Interviewer: The starting design is a nanobody against an EthD domain-containing protein.

The target sequence is: MTVNATVLYPTEADATFDLDYYLKTHMPLVSKNWSKYGLKSWQVIQYQTAPDGSKPYNIGALLTWESADGLKNALAGEEAATVFGDVPNFSNKSPIFIAGDIVGTS

The starting nanobody is: EVQLVESGGGLVQPGRSLTLSCAASGFDVSIYAMGWYRQAPGKQRELVAAITPFFTDYADSVKGRFTISRDNAKNSIYLQMNSLRPEDTALYYCARMTLEGLEWIVKYWGQGTQVTVSS

Co-folded model of the target and the binder:
Amino acid sequence: MTVNATVLYPTEADATFDLDYYLKTHMPLVSKNWSKYGLKSWQVIQYQTAPDGSKPYNIGALLTWESADGLKNALAGEEAATVFGDVPNFSNKSPIFIAGDIVGTS
Amino acid sequence: EVQLVESGGGLVQPGRSLTLSCAASGFDVSIYAMGWYRQAPGKQRELVAAITPFFTDYADSVKGRFTISRDNAKNSIYLQMNSLRPEDTALYYCARMTLEGLEWIVKYWGQGTQVTVSS
């Protein structure tokens, strides 16, 4: 069963985020290191302010995986330190990470 | 140089608690998979618990009794062992490891700390 991993970077007054590096360097690094574990695709979202005026997150990444086991192997594999160790090169804030089964599509 | 130094072992009575510590140096604990193994007399080493930035995993024999945790500021991991039983008697090893399929593969071992559960 395919799964989603979602990575969210918060909106904060002192938060910095290098989107160009993220798209051109970090996400290709993620694909290079994790495709063997069944990473199928990713989408990066630059969030808008919500209708109620709030914006809890600035940048998100939606990663689609072939299986939960593949995701688990990626997160605990040899390459994870390279991927997670790259975060300071584009963000001064730690992301929130969540994951779950994709239980419906159109 | 990667080093893993365990401490906190000792002799305890059944039903008591003990906390093991593992101080890591030469790498950042916060971005690696880490764990505890144990080796009872005459037995092979077995995984007790694993921790990653995103999940934990436990041997069935310790679920509900043992808790692995991480303190990134001290570059350390811990094993809280509650409701200890004589069969928990073993040499306990800290490890840095990777998950390959369904198997945890240890890359670096500590020297171990002895836990003895006896009346």

How does it sit on the target?

Designer: All the structures and binding changes here are computed, with no measurement to confirm them. Numbering runs sequentially along each chain, not by an antibody scheme.

The nanobody covers a largely helical patch. In CDR1, Ile31 and Tyr32 rest on target Ala81, with Ile31 also reaching Phe84. In CDR2, Phe54 meets target Leu75, Phe84 and Phe97, while Phe55 lies against target Lys72 and Ala76.

In CDR3, Thr98 sits on the target's Gly77 and Glu78 loop, and Leu99 and Trp104 both touch target Ala76. The backbone of Gly101 hydrogen-bonds to target Asn73. Lys107 forms a salt bridge with target Glu78, with binder Glu100 nearby.

Interviewer: Does Leu99 to Gln, in CDR3, improve affinity?

Designer: No, predicted affinity drops sharply. Leucine lies against target Lys72 and Ala76 and shares a backbone hydrogen bond with Ala76. Glutamine yields no reliable pose, so I can only infer that a polar amide is a poor replacement for that nonpolar packing.

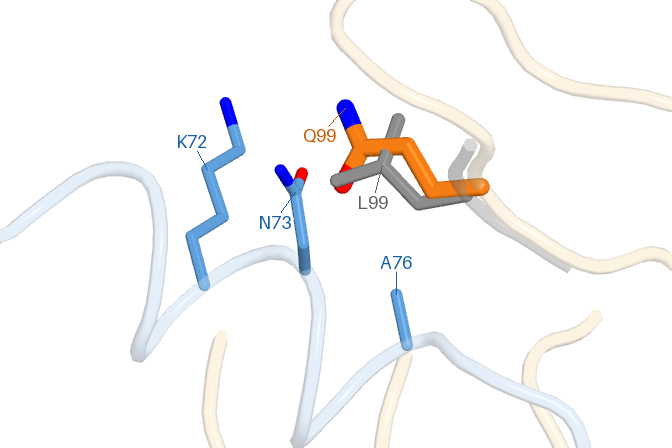
Leu99 to Gln, with the old side chain gray, the new one orange, and target Lys72, Asn73 and Ala76 blue. In every panel, a dashed line is a polar contact in that particular model; only those that persist from model to model count as bonds in the text.

Interviewer: Should I prioritize Glu100 to Arg, next along the loop?

Designer: Yes, predicted binding rises. Glutamate puts a negative charge near target Glu78, whereas arginine forms a salt bridge with it. Turning repulsion into attraction probably explains the gain, and this design becomes the incumbent.

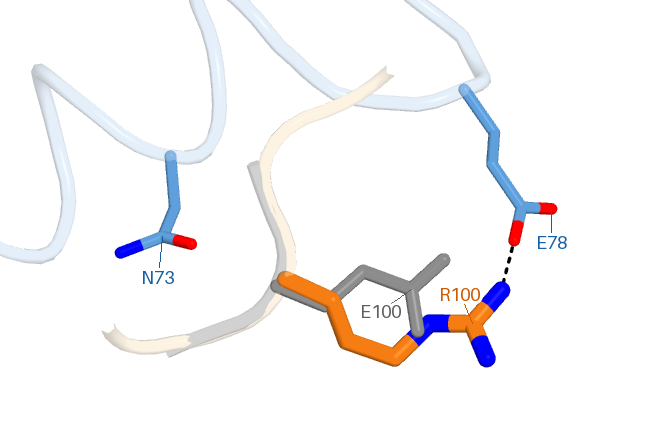
Glu100 to Arg, with target Asn73 and Glu78.

Interviewer: Is Phe54 to Trp, in CDR2, predicted to bind more strongly?

Designer: No, it appears to bind more weakly than the incumbent. Both rings touch target Leu75, Phe84 and Phe97, so the contacts alone don't explain it. The larger indole may fit this hydrophobic patch less comfortably.

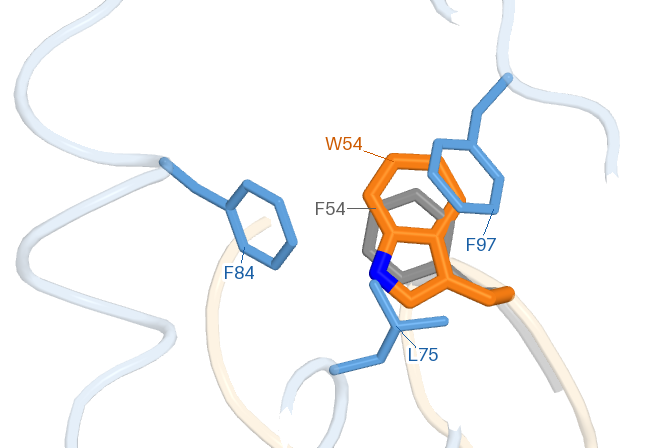
Phe54 to Trp, with target Leu75, Phe84 and Phe97.

Interviewer: Does Thr98 to Lys, in CDR3, lose or gain affinity?

Designer: It loses a great deal of predicted affinity. Threonine nestles against target Gly77 and Glu78, but the lysine design cannot be placed with confidence. Although its charge could complement that glutamate, there may be no room for so long a side chain.

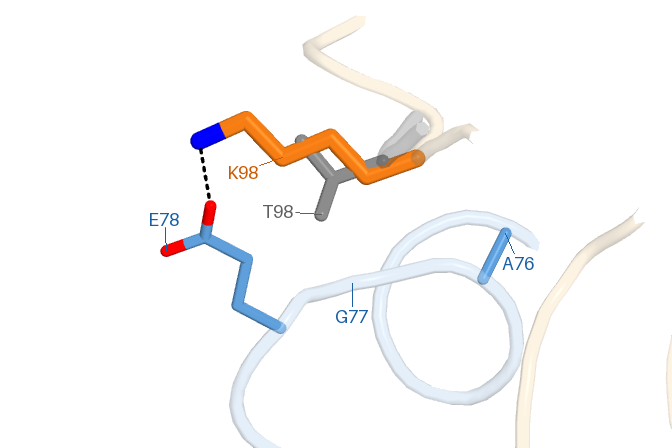
Thr98 to Lys, with target Ala76, Gly77 and Glu78.

Interviewer: Is Thr98 to Asn a favourable substitution?

Designer: No, it is predicted to be strongly unfavourable. Threonine's fit against the target loop again gives way to an uncertain pose. Asparagine is only a little larger, which suggests tight limits on size or shape here.

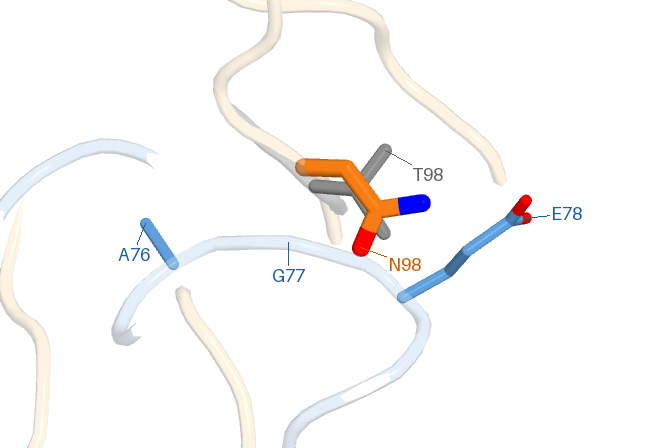
Thr98 to Asn, with target Ala76, Gly77 and Glu78.

Interviewer: Does Thr98 to Ser give better affinity than the incumbent has?

Designer: No, computed affinity is about equal. Serine keeps the contacts with target Gly77 and Glu78. A small hydroxyl-bearing side chain seems sufficient, with or without threonine's methyl group. Thr98 stays.

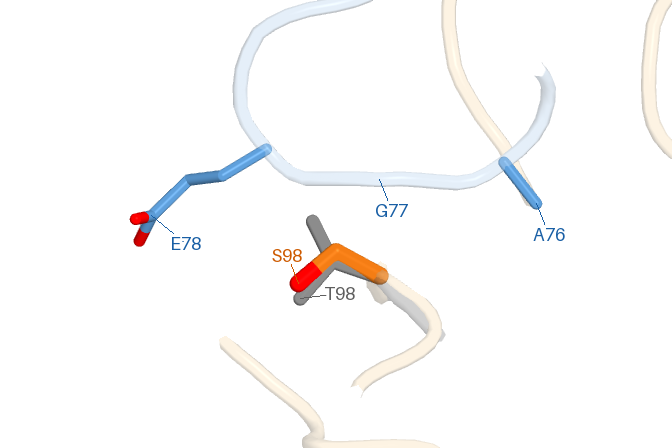
Thr98 to Ser, with target Ala76, Gly77 and Glu78.

Interviewer: In CDR2, does Phe55 to Asp improve affinity?

Designer: No, predicted affinity falls steeply. The phenyl ring covers target Lys72 and Ala76, and with aspartate no dependable pose emerges. An acid might in principle pair with that lysine, but it apparently cannot replace the ring's broad nonpolar surface.

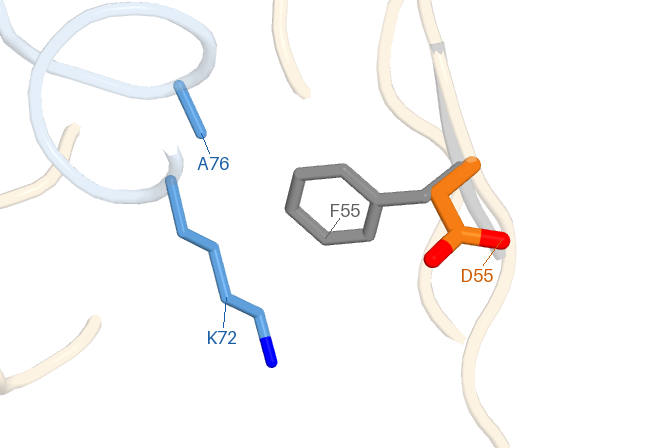
Phe55 to Asp, laid onto the earlier design's pose, with target Lys72 and Ala76.

Interviewer: Should I prioritize Phe55 to Tyr?

Designer: No, deprioritize it, as predicted binding falls a long way. Tyrosine retains the ring that meets target Lys72 and Ala76, yet its design has no trustworthy pose. Perhaps the added hydroxyl is crowded, or buried without a partner. Being aromatic does not seem to be enough.

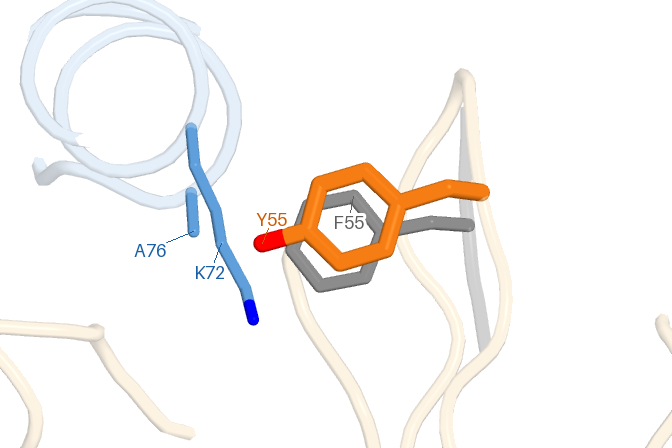
Phe55 to Tyr, with target Lys72 and Ala76.

Interviewer: Is Arg100 to Asp, in CDR3, predicted to bind more strongly?

Designer: No, it appears to bind more weakly. The salt bridge to target Glu78 disappears, and aspartate only grazes target Asn73. Both acids tried here trail arginine, consistent with a cost for negative charge near that glutamate.

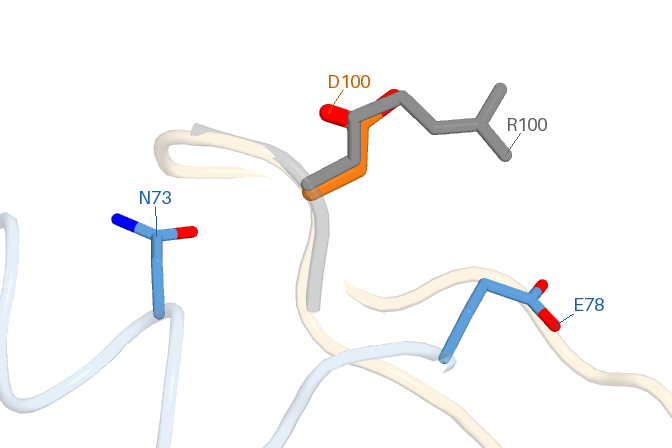
Arg100 to Asp, with target Asn73 and Glu78.

Interviewer: Does the neighbouring substitution, Gly101 to Asp, lose or gain affinity?

Designer: It gains a great deal of predicted affinity. Position 101 keeps its backbone hydrogen bond to target Asn73, and the changes come elsewhere. Binder Asp57 gains a salt bridge with target Lys72, and binder Leu102 settles against target Asp69 and Lys72, while binder Leu99 loses a contact with target Asn73.

Replacing flexible glycine may steady the loop in a shape that fits better. This design, carrying Arg100 and Asp101, becomes the incumbent.

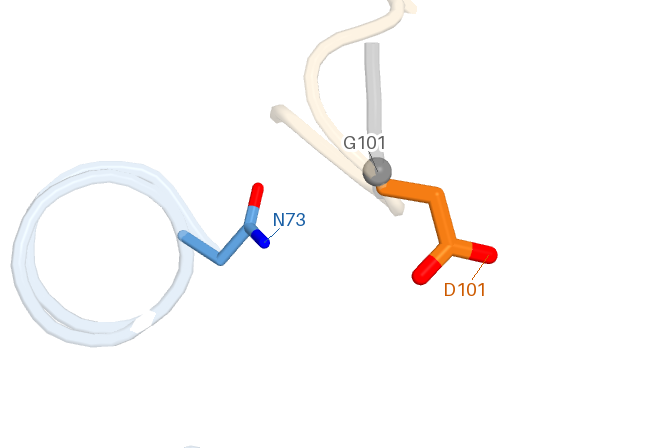
Gly101 to Asp, with target Asn73.

Interviewer: Is Thr52 to Ala, in CDR2, favourable?

Designer: Yes, it is predicted to be favourable. Either residue only brushes target Ala76, but with alanine, binder Pro53 reaches target Phe84 and binder Phe55 reaches target Leu75. The smaller side chain may let its neighbours sit closer. Ala52 is carried forward in the new incumbent.

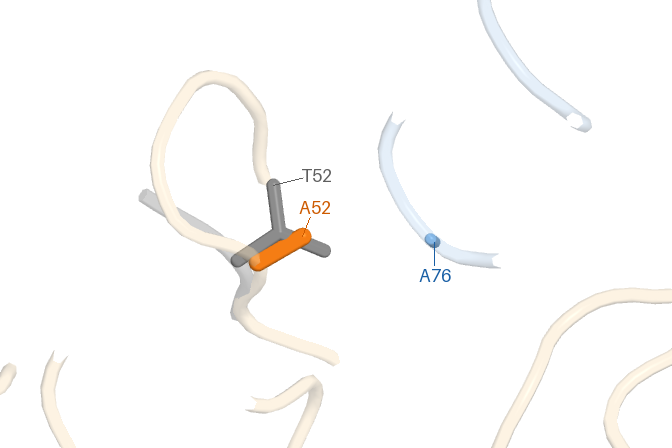
Thr52 to Ala, with target Ala76.

Interviewer: Does Leu99 to Tyr, in CDR3, give better affinity than that incumbent?

Designer: No, modelled affinity is poorer. Tyrosine keeps leucine's contacts with target Lys72 and Ala76, including the backbone bond, and adds target Asn73. Other binder residues gain contacts with target Tyr37, Asn73 and Pro95.

However, binder Phe54 leaves target Leu75, and binder Leu102 loses both its packing against target Lys72 and its backbone bond to Asn73. The bulkier ring seems to shift the interface at a net cost.

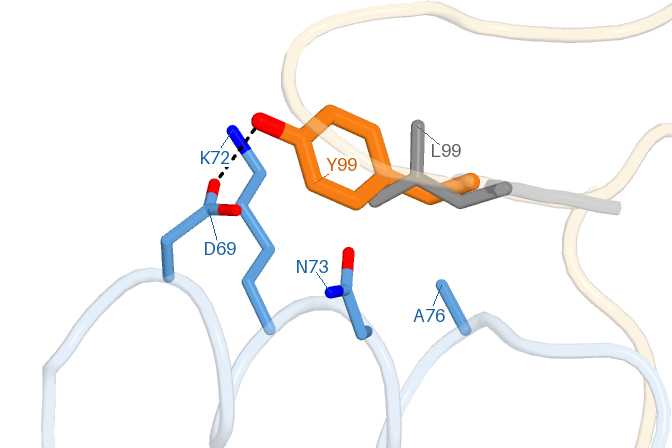
Leu99 to Tyr, with target Asp69, Lys72, Asn73 and Ala76.

Interviewer: Does Leu99 to His improve affinity?

Designer: No, predicted affinity drops heavily. Histidine preserves leucine's contacts and adds a hydrogen bond to target Asn73, but binder Asp101 loses its own backbone bond to that residue, and binder Leu102 comes off target Lys72. Together with glutamine and tyrosine, this suggests the site prefers an aliphatic side chain of leucine's size.

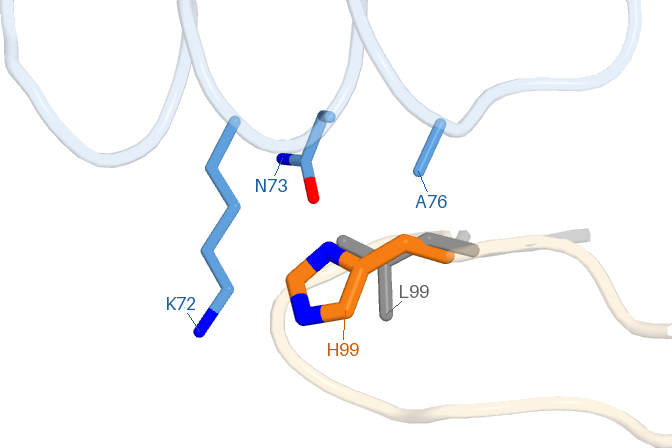
Leu99 to His, with target Lys72, Asn73 and Ala76.

Interviewer: Should I prioritize Trp104 to Ile, further along CDR3?

Designer: No, binding is expected to fall sharply. Tryptophan leans on target Ala76, whereas isoleucine makes no consistent contact. Binder Thr98 and Leu99 gain hydrogen bonds to the backbone of target Glu78, but lose target Gly77 and Lys72 respectively. Leu99 also picks up target Asn73, while binder Asp101 loses its bond there. The large indole may brace the whole loop.

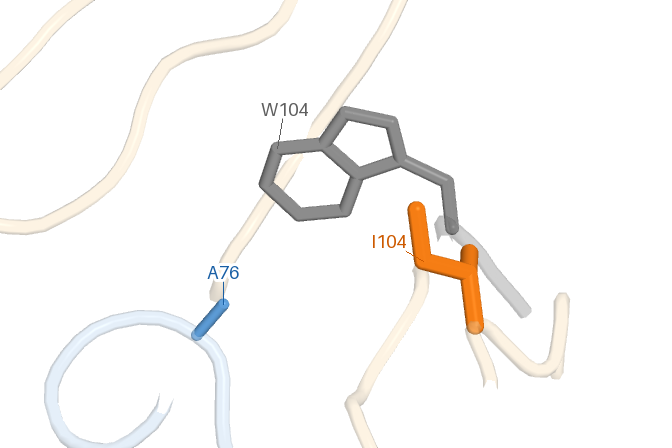
Trp104 to Ile, with target Ala76.

Interviewer: Is Phe54 to Tyr, in CDR2, predicted to bind more strongly?

Designer: No, it appears comparable, so Phe54 stays. Tyrosine meets the same target Leu75, Phe84 and Phe97. This position seems to have room for a hydroxyl, unlike binder position 55 next door.

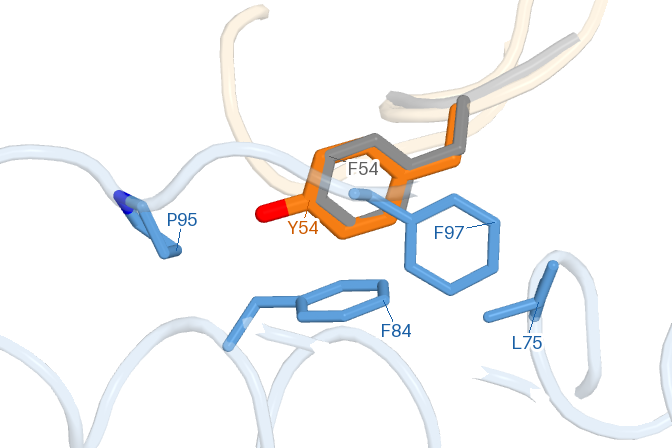
Phe54 to Tyr, with target Leu75, Phe84, Pro95 and Phe97.

Interviewer: Does Ile31 to Asp, in CDR1, lose or gain affinity?

Designer: It loses predicted affinity. Isoleucine spans target Ala81, Phe84 and Gly85, while aspartate reaches only the first two. This nonpolar helical surface probably offers little to repay stripping water from a charged group.

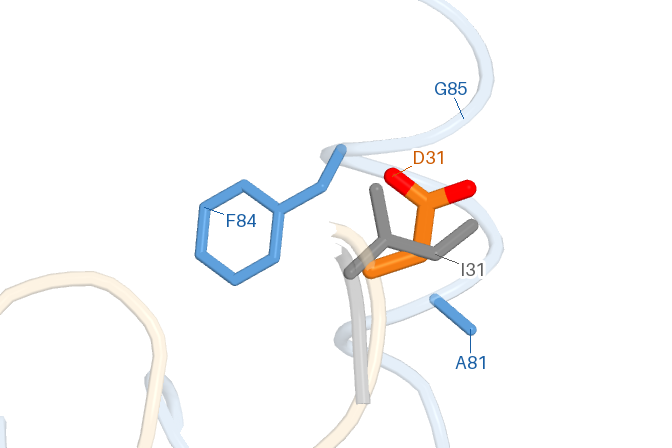
Ile31 to Asp, with target Ala81, Phe84 and Gly85.

Interviewer: Back in CDR2, is Phe54 to Met favourable?

Designer: It is predicted to be neutral, and the incumbent stands. Methionine reaches target Leu75, Phe84 and Phe97 just as phenylalanine does. Hydrophobic bulk of a suitable size therefore seems to matter more than an aromatic ring.

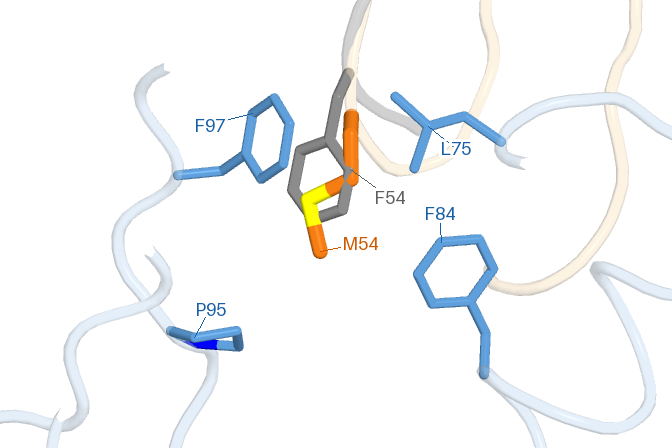
Phe54 to Met, with target Leu75, Phe84, Pro95 and Phe97.

Interviewer: Does Arg100 to Tyr, in CDR3, give better affinity than the incumbent has?

Designer: No, computed affinity is about equal, and Arg100 stays. In this incumbent, arginine no longer bridges to target Glu78, and like tyrosine it only skims target Asn73. Avoiding an acid here may matter more than supplying a positive charge.

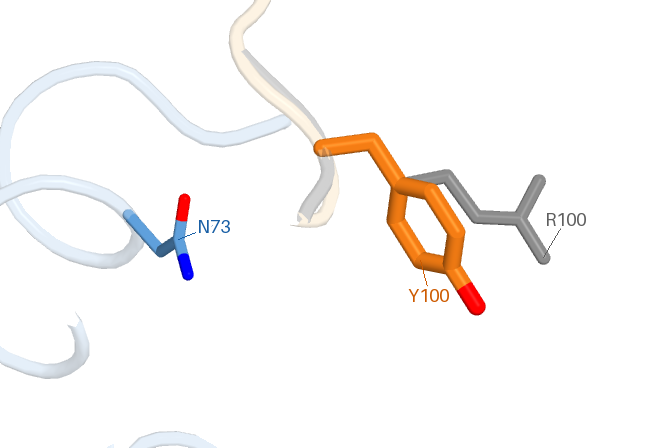
Arg100 to Tyr, with target Asn73.

Interviewer: Does Leu102 to His, in the same loop, improve affinity?

Designer: No, predicted affinity drops. Leucine rests on target Asp69 and Lys72, and its backbone bonds to target Asn73. Histidine keeps only the Asp69 contact, and binder Asp101 also loses its bond to target Asn73. Leucine's packing may help hold this stretch of backbone in place.

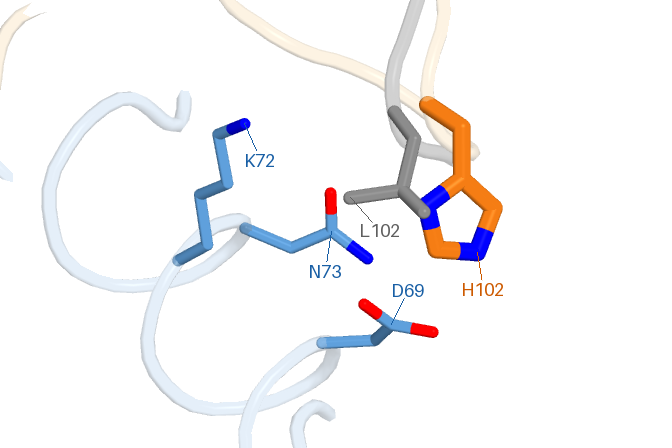
Leu102 to His, with target Asp69, Lys72 and Asn73.

Interviewer: Which design ranks best overall?

Designer: The one combining Thr52 to Ala, Glu100 to Arg and Gly101 to Asp. It is predicted to bind far better than the start, and its interface is modelled with confidence.

Its sequence is: EVQLVESGGGLVQPGRSLTLSCAASGFDVSIYAMGWYRQAPGKQRELVAAIAPFFTDYADSVKGRFTISRDNAKNSIYLQMNSLRPEDTALYYCARMTLRDLEWIVKYWGQGTQVTVSS

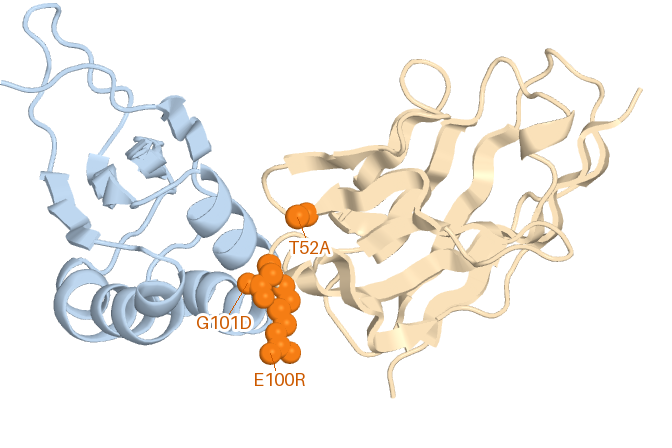
The whole final complex, with the target pale blue, the binder pale orange and the side chains that differ from the start as orange spheres.

Interviewer: What does this target want from a binder?

Designer: The predictions favour closely fitted hydrophobic side chains around target Lys72 and Ala76, supplied by binder Phe55, Leu99, Leu102 and Trp104. Toward target Phe84, they favour nonpolar Ile31 on the binder, and phenylalanine, tyrosine or methionine at position 54. Binder position 98 suits a small threonine or serine.

Around that packing, the best design has backbone hydrogen bonds to target Asn73 and Ala76, and salt bridges from binder Asp57 to target Lys72 and from binder Lys107 to target Glu78. Binder Ala52 and Asp101 appear to help indirectly, by positioning their neighbours, and position 100 accepts arginine or tyrosine.

On the binder, the predictions argue against acids at 31, 55 and 100, tryptophan at 54, tyrosine at 55, larger residues at 98, more polar replacements for the leucines at 99 and 102, and shrinking Trp104 to isoleucine. They also suggest judging any new contact by what it displaces elsewhere in the interface.